Engineer: The target is a DUF952 domain-containing protein from Saccharomycetales, possibly just one domain of it.

Target sequence: MVLYKILNEAPAEAAKDGSVPASTVLPLTPLDAKDGFIHLSTGDQLEGTLNAFFSDSTSVVLLYIDAPNSKESPILEGKTGNRPDSIIKWDWVESRKTYFAHIYGNLTNGDITKVVSITKSGARWENLDL

Starting binder sequence: MLSPEELIELAIRRMPYMRETFEQELAAVRALPTREARLARFERGMRYWEGSLANVHPPDPAAAEWLREWRAARARSGGRRAAR

Folding the sequences together gives this model.
């Protein structure tokens, strides 16, 4: 399945033009560093998350991450394809009343399949071109 | 005027939970051969950090303090402007 990391800007470590080694660790956002895990979204969760936390942004960057299809709602565990110590867990988020995927461990360049900029078409994030 | 390296080191003191991330940034800046390249790398990183820090909820006072100090240092430099 595809999971998404929402960023305000693409870091240099995310480049997919062959200039960055696959093992290169991406810089954590301050939120991820403070919380101790990397926040991910499903395609269905993107619009809600963008409007809740990126409403003042006119553009964002999406990192596309292939996750293992080993899942069972409400708890799904998987690994990034990079290291045995980086795992995807689905944690209950009380404020959203649903499960969100979190990476415990690092995200590397090789974990990213695609980097896409998207822009807000109006006053709200909607009709996302994924 | 604080150098790019000194600003990153200040960020580590303000936001110790970002230590590993900013140590990686410091190493990337130091690996570049010219002052011009190091400054350009740092200013690219600042676009990333400014946006990323603005999305912390609840707001992080240490991040806000560091951003204010960086913006003030940039303004005193006069002729150098980072992209927002």
């Amino acid at each position: 399945m595809v999971l998404y990391k929402i960023l305000n800007e693409a870091p240099a470590e995310a480049a997919k033009d062959g200039s960055v080694p696959a093992s290169t660790v991406l810089p954590l956002t301050p939120l991820d560093a403070k919380d101790g895990f990397i926040h991910l979204s499903t395609g269905d969760q993107l619009e809600g998350t963008l409007n809740a936390f990126f409403s003042d942004s006119t553009s964002v960057v999406l990192l596309y991450i292939d996750a293992p299809n080993s899942k069972e709602s409400p708890i799904l565990e998987g690994k990034t394809g990079n290291r045995p110590d980086s795992i995807i867990k689905w944690d209950w988020v009380e404020s959203r009343k649903t499960y969100f995927a979190h990476i415990y461990g690092n995200l590397t360049n090789g974990d990213i399949t695609k980097v896409v900029s998207i822009t807000k078409s109006g006053a709200r994030w909607e009709n996302l071109d994924l | 005027m604080l150098s790019p390296e000194e600003l990153i080191e200040l960020a580590i003191r303000r936001m110790p939970y970002m230590r590993e991330t900013f140590e990686q940034e410091l190493a990337a800046v130091r690996a570049l051969p010219t002052r011009e390249a190091r400054l350009a790398r740092f200013e690219r990183g600042m676009r990333y950090w400014e946006g990323s820090l603005a999305n912390v909820h609840p707001p992080d006072p240490a991040a806000a303090e560091w951003l204010r100090e960086w913006r003030a240092a940039r303004a005193r430099s006069g002729g150098r402007r980072a992209a927002r």

Analyst: Every structure and outcome here is a computer prediction, and none has been measured in a lab.

Engineer: The first candidate is G51L. The binder's G51, in helix 3, only grazes the target's N8. What does leucine do there?

Analyst: Computed binding goes down sharply, and the binder can no longer be placed on the target with confidence. A long, branched side chain may be too much to fit beside the target loop carrying N8 and E9.

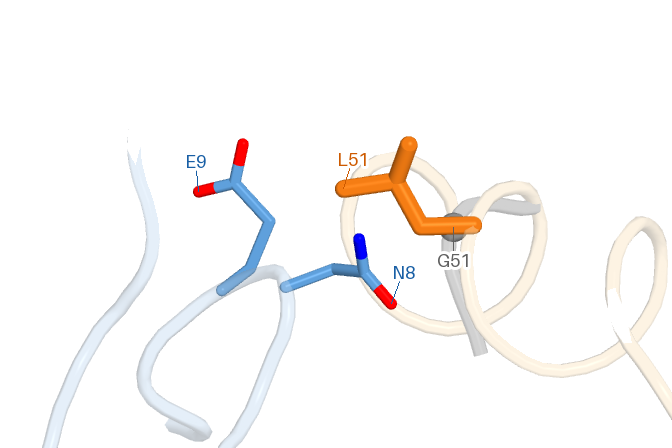
G51L laid onto the earlier design's pose, with the old residue in gray, the new one in orange and the target's N8 and E9 in blue. Dashes in these pictures mark polar contacts in a single prediction; the text goes by what most predictions agree on, which may be fewer bonds.

Engineer: What about S52Q? This helix 3 serine rests against the target's P30.

Analyst: That is a much poorer predicted binder, with no reliable placement. Serine is small enough to let a helix approach a proline ring closely, and glutamine probably needs more room than this spot offers.

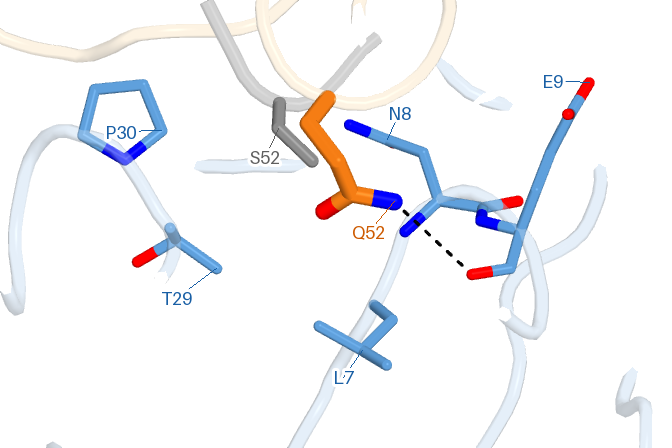
S52Q beside the target's L7, N8, E9, T29 and P30.

Engineer: In helix 2, the binder's Y17 lies against the target's P30, A33 and K34. How does Y17R fare?

Analyst: Computed binding drops steeply, and the docking becomes uncertain. An aromatic ring suits proline, alanine and the hydrocarbon stem of lysine. Arginine gives up that ring and would bring a positive charge near K34, either of which could explain the loss.

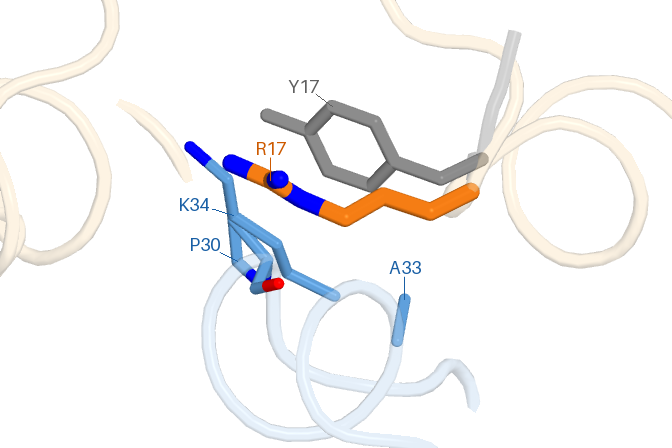
Y17R laid onto the earlier design's pose, near the target's P30, A33 and K34.

Engineer: Next is Y48V, in helix 3. The tyrosine touches the target's L7, E9, P11 and P27, and hydrogen-bonds to the P27 backbone.

Analyst: The result is a far poorer predicted binder that finds no dependable position. Valine is presumably too short to span those residues, and it has no hydroxyl to offer the backbone.

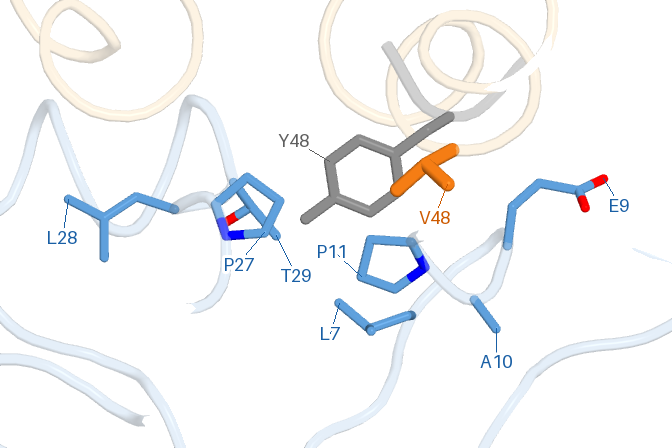
Y48V laid onto the earlier design's pose, among target residues including L7, E9, P11 and P27.

Engineer: Take Q24M+R44K+S52D. The binder's Q24 hydrogen-bonds to the backbone of the target's V25, while R44 leans on the target's A12 and S52 on its P30.

Analyst: Computed binding falls a long way, leaving no trustworthy arrangement to inspect. Methionine cannot replace glutamine's hydrogen bond, and aspartate would put a charge against a nonpolar ring. With all three changed together, the blame can't be assigned.

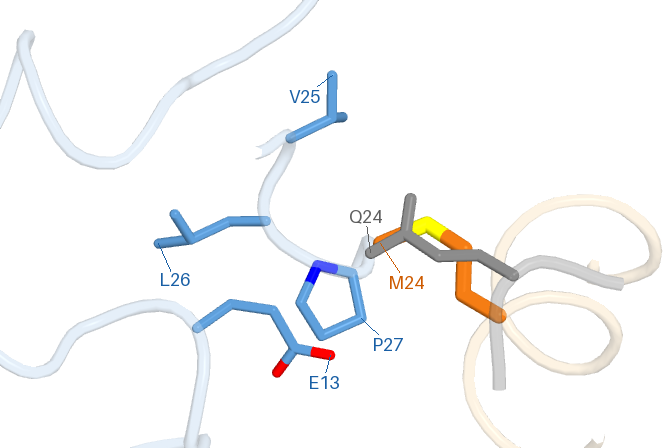
Q24M beside the target's E13, V25, L26 and P27.

Engineer: And Y17R+Y48L+D60Y? That replaces both tyrosines we discussed, along with a binder loop aspartate that forms a salt bridge with the target's K34.

Analyst: It is a much poorer predicted binder, and where it would sit is unclear. Y17R was already very costly alone, so this says little about the other two mutations, although they remove the hydroxyl at 48 and the charge at 60.

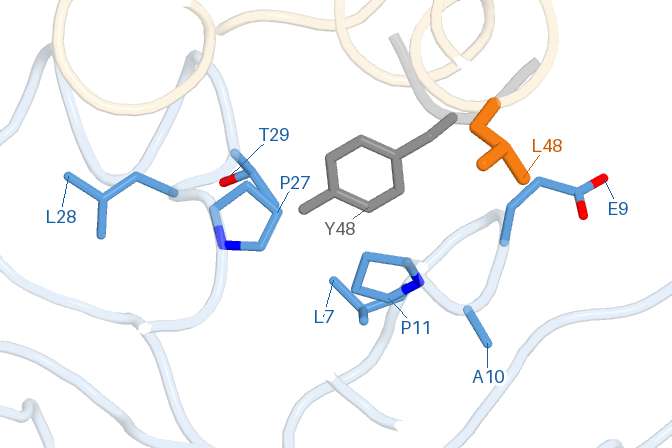
Y48L laid onto the earlier design's pose, with the target's L7, E9, P11 and P27 nearby.

Engineer: Now T21V+L53F+N55Q. In helix 2, the binder's T21 meets the target's P27. In helix 3, L53 meets the target's P30 and N55 hydrogen-bonds to its N8.

Analyst: Computed binding goes up substantially, and this becomes the baseline. The binder's V21 touches the target's L28, its new F53 stays on P30, and Q55 reaches the target's F54. Meanwhile, the binder's W49 leaves P27 and its H57 leaves the target's own F53. A more hydrophobic residue by leucine, a ring against proline and a longer reach at 55 could each help, but none is tested alone.

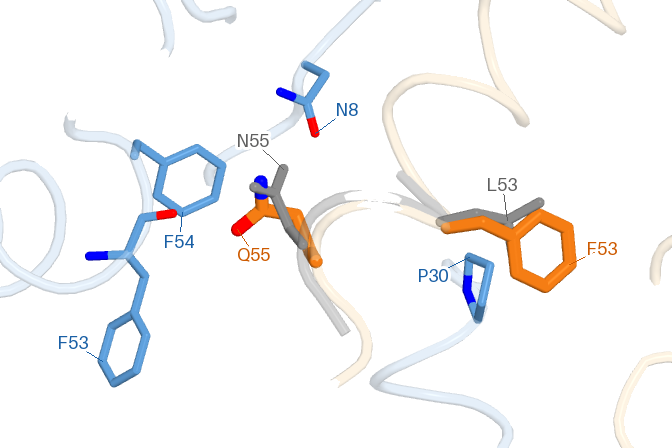
N55Q and L53F with the target's N8, P30, F53 and F54.

Engineer: In that baseline, V56, in the binder loop after helix 3, contacts the target's P30, L31 and K34. What happens with V56L?

Analyst: It makes a better predicted binder and is carried forward as the baseline. Leucine touches the same residues, and the binder's W49 returns to the target's P27. The extra carbon likely fills this largely hydrophobic patch more fully.

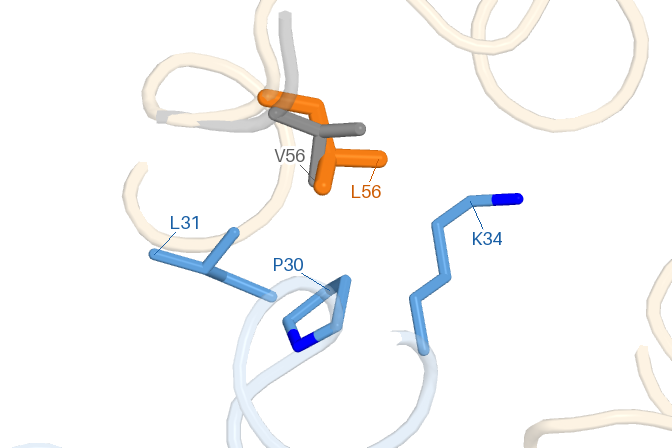
V56L against the target's P30, L31 and K34.

Engineer: How about R47N? That helix 3 arginine has only a marginal contact with the target's E9.

Analyst: Computed binding goes down, so arginine stays. Asparagine also just brushes E9, but the binder's R44 loses the target's A12, and Y48 loses its hydrogen bond to the P27 backbone. Arginine may favor this acidic neighborhood or steady the helix, since asparagine is a weaker helix former.

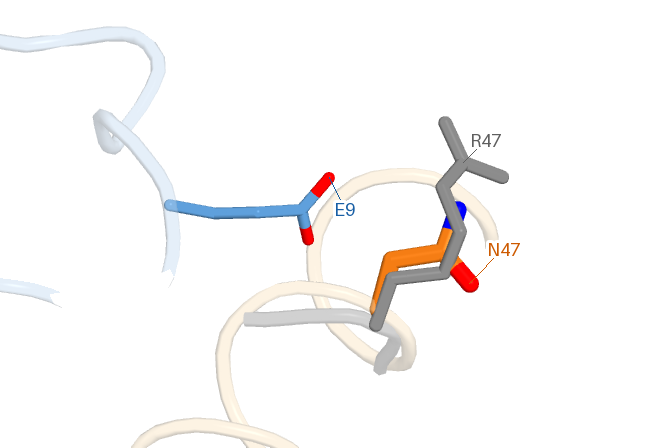
R47N next to the target's E9.

Engineer: Consider M18F+W49M+F53Y. The binder's M18 and F53 both touch the target's P30, and W49 touches its P27.

Analyst: This one is a poorer predicted binder than the baseline. The binder shifts, with all three new side chains on P30. Its V21 moves from P27 to P30, and Q24 picks up P27 and a hydrogen bond to the target's L28 backbone, but Y17 loses P30 and K34. Reshaping the residues around P30 may dislodge Y17, though no single mutation can be blamed.

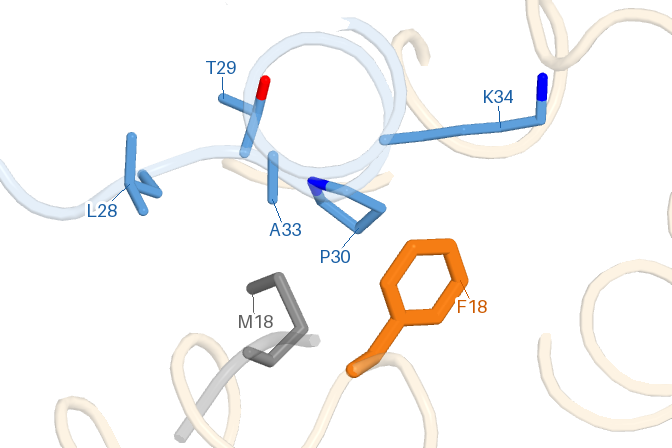
M18F near the target's L28, T29, P30, A33 and K34.

Engineer: What does L56G do? The binder's leucine covers the target's P30, L31 and K34.

Analyst: Computed binding declines. Glycine keeps no lasting contact with the target, and a salt bridge that appears between the binder's D60 and the target's K34 doesn't make up the difference. That fits the idea that hydrophobic bulk matters at 56.

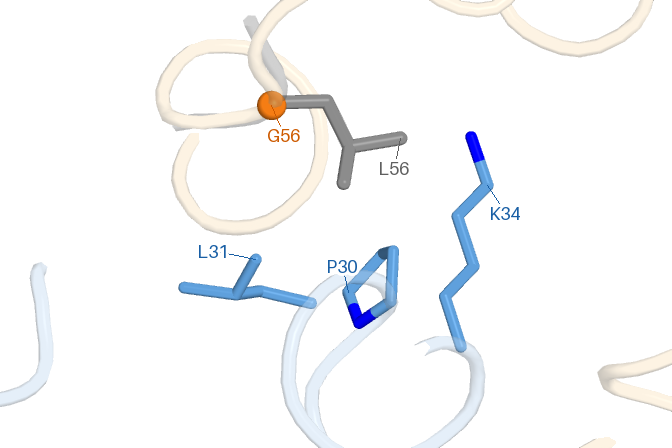
L56G by the target's P30, L31 and K34.

Engineer: Then there is E25S+Y48N+L56A. The binder's E25 sits near the target's like-charged E13. Y48 contacts the target's E9, P11 and P27, with its backbone hydrogen bond, and L56 contacts P30, L31 and K34.

Analyst: Computed binding goes down heavily, and the binder docks differently. S25 has no persistent partner, N48 skims the target's I75 and L76, and A56 meets its W92. Shrinking both 48 and 56 probably removes the hold on the original site, hiding any benefit from easing the charge repulsion.

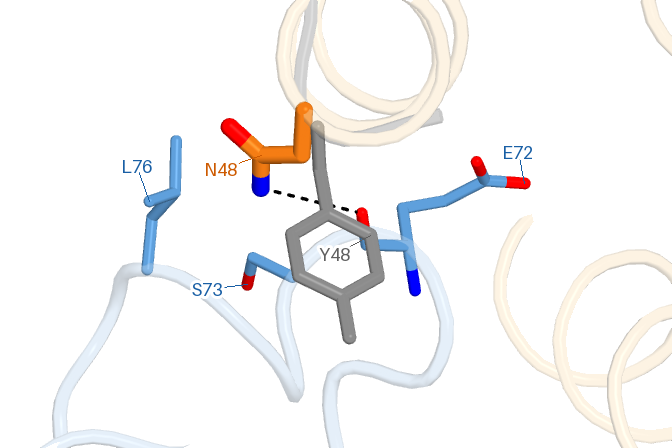
Y48N, with the old binder laid onto the new pose, near the target's E72, S73 and L76.

Engineer: What of V21F+R44V+W49V? The binder's V21 touches the target's P27 and L28, R44 touches A12, and W49 touches P27.

Analyst: The combination is a poorer predicted binder. F21 keeps P27 but not L28, V44 falls out of contact, and V49 meets P30 instead. The binder's S52 and Q55 gain hydrogen bonds to the target's backbone at L31 and F53, and E25 moves clear of E13. However, Y17 loses P30 and Q24 loses its bond to V25. The valines may be too short to replace arginine and tryptophan, but the three effects can't be separated.

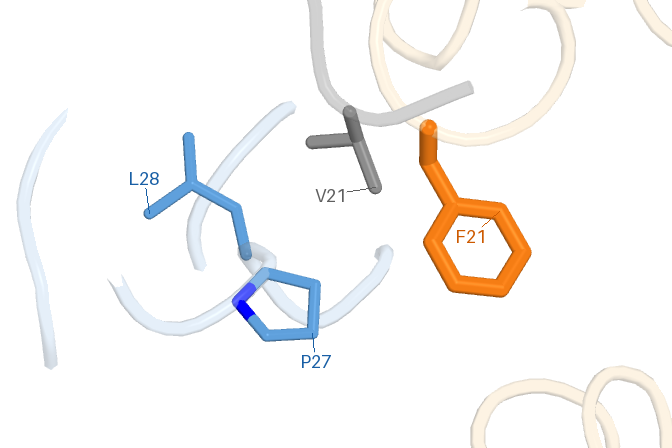
V21F with the target's P27 and L28.

Engineer: Suppose the mutation is Y48E, replacing the tyrosine that lies across the target's E9, P11 and P27 and bonds to the P27 backbone.

Analyst: Computed binding plunges, and no placement is convincing. Glutamate lacks the ring, would not ordinarily donate that hydrogen bond, and would put a negative charge near E9. Together with Y48V, this suggests a need for tyrosine's particular shape and chemistry.

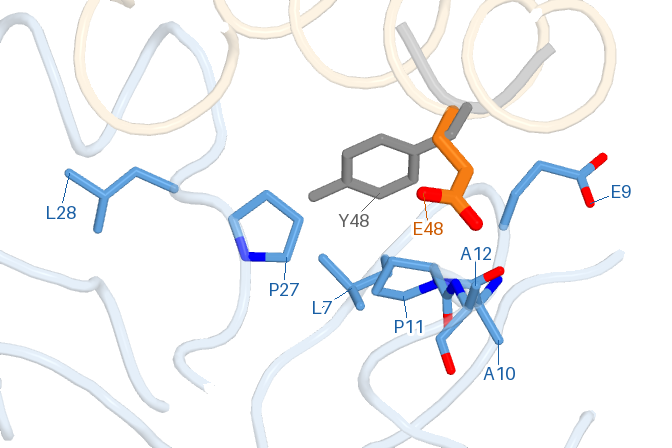
Y48E laid onto the earlier design's pose, among target residues including E9, P11, A12 and P27.

Engineer: How does S52L compare with the baseline, where the binder's serine sits against the target's P30?

Analyst: It is a far poorer predicted binder. Leucine touches the target's T29 as well as P30, but the binder's R44 loses A12 and Y48 loses its hydrogen bond to P27. The larger side chain may lever helix 3 away. Since polar glutamine was costly too, size looks like the limit.

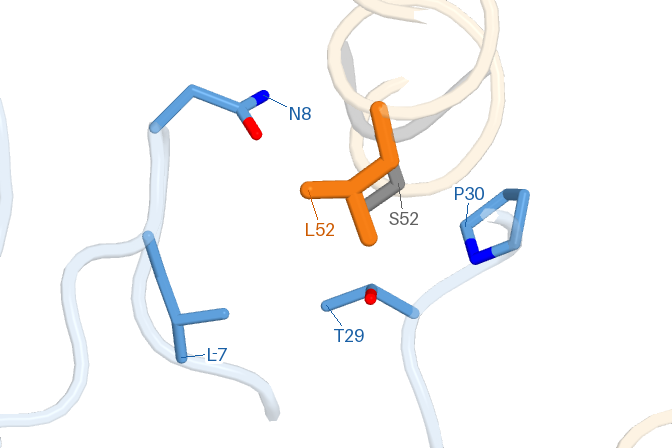
S52L beside the target's L7, N8, T29 and P30.

Engineer: And G51P, at the helix 3 glycine that has just a glancing contact with the target's N8?

Analyst: Computed binding goes up, making this the baseline. Proline settles against N8, the binder's W49 gains a hydrogen bond to the target's L28 backbone, and Q55 reaches L31. In exchange, Y17 loses P30, V21 loses P27, and Q24 loses its bond to V25. Proline often disrupts helices, but here its compact ring may fit where leucine apparently did not, or adjust the helix favorably.

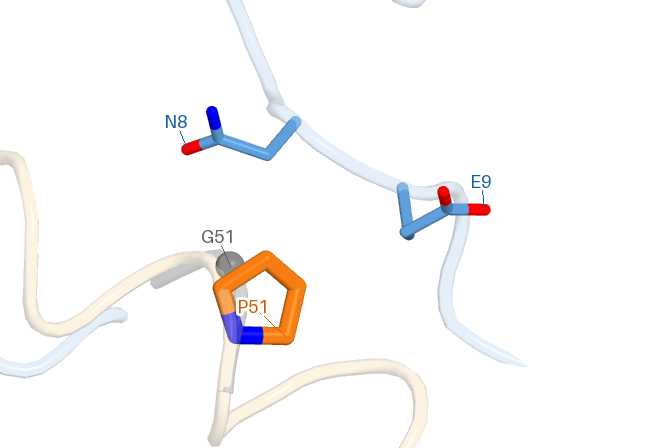
G51P next to the target's N8 and E9.

Engineer: Which design comes out best overall?

Analyst: The one carrying T21V+G51P+L53F+N55Q+V56L. It is a far better predicted binder than the start, and its interface is modelled with confidence.

Final binder sequence: MLSPEELIELAIRRMPYMREVFEQELAAVRALPTREARLARFERGMRYWEPSFAQLHPPDPAAAEWLREWRAARARSGGRRAAR

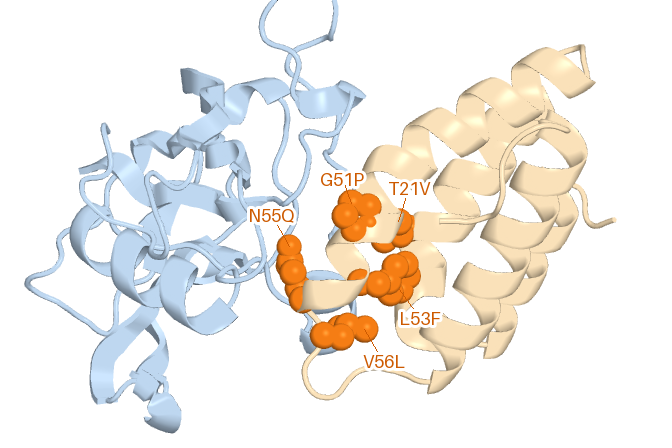
The whole final complex, with the target in pale blue, the binder in pale orange and the side chains that differ from the start as orange spheres.

Engineer: So what does this target want from a binder?

Analyst: The predictions favor aromatic and hydrophobic side chains around the target's stretch from P27 to K34 and its nearby L7 and P11. The binder's Y48 is central, lying against L7, P11 and P27 while hydrogen-bonding to the P27 backbone. Y17 supplies a ring against A33 and K34, and leucine at 56 covers P30 and L31 better than valine or glycine.

Close to the target, they favor compact residues: proline at 51 by N8 and serine at 52 by P30. They also support keeping arginine at 47. The binder's M18 and F53 on P30, V21 on L28, R44 on A12, W49 by P27 and L28, and Q55 by N8, L31 and F54 complete the interface, though these were only changed in groups.

They argue against a short or acidic residue at 48, arginine at 17, leucine at 51, bulk at 52 and stripping the side chain from 56.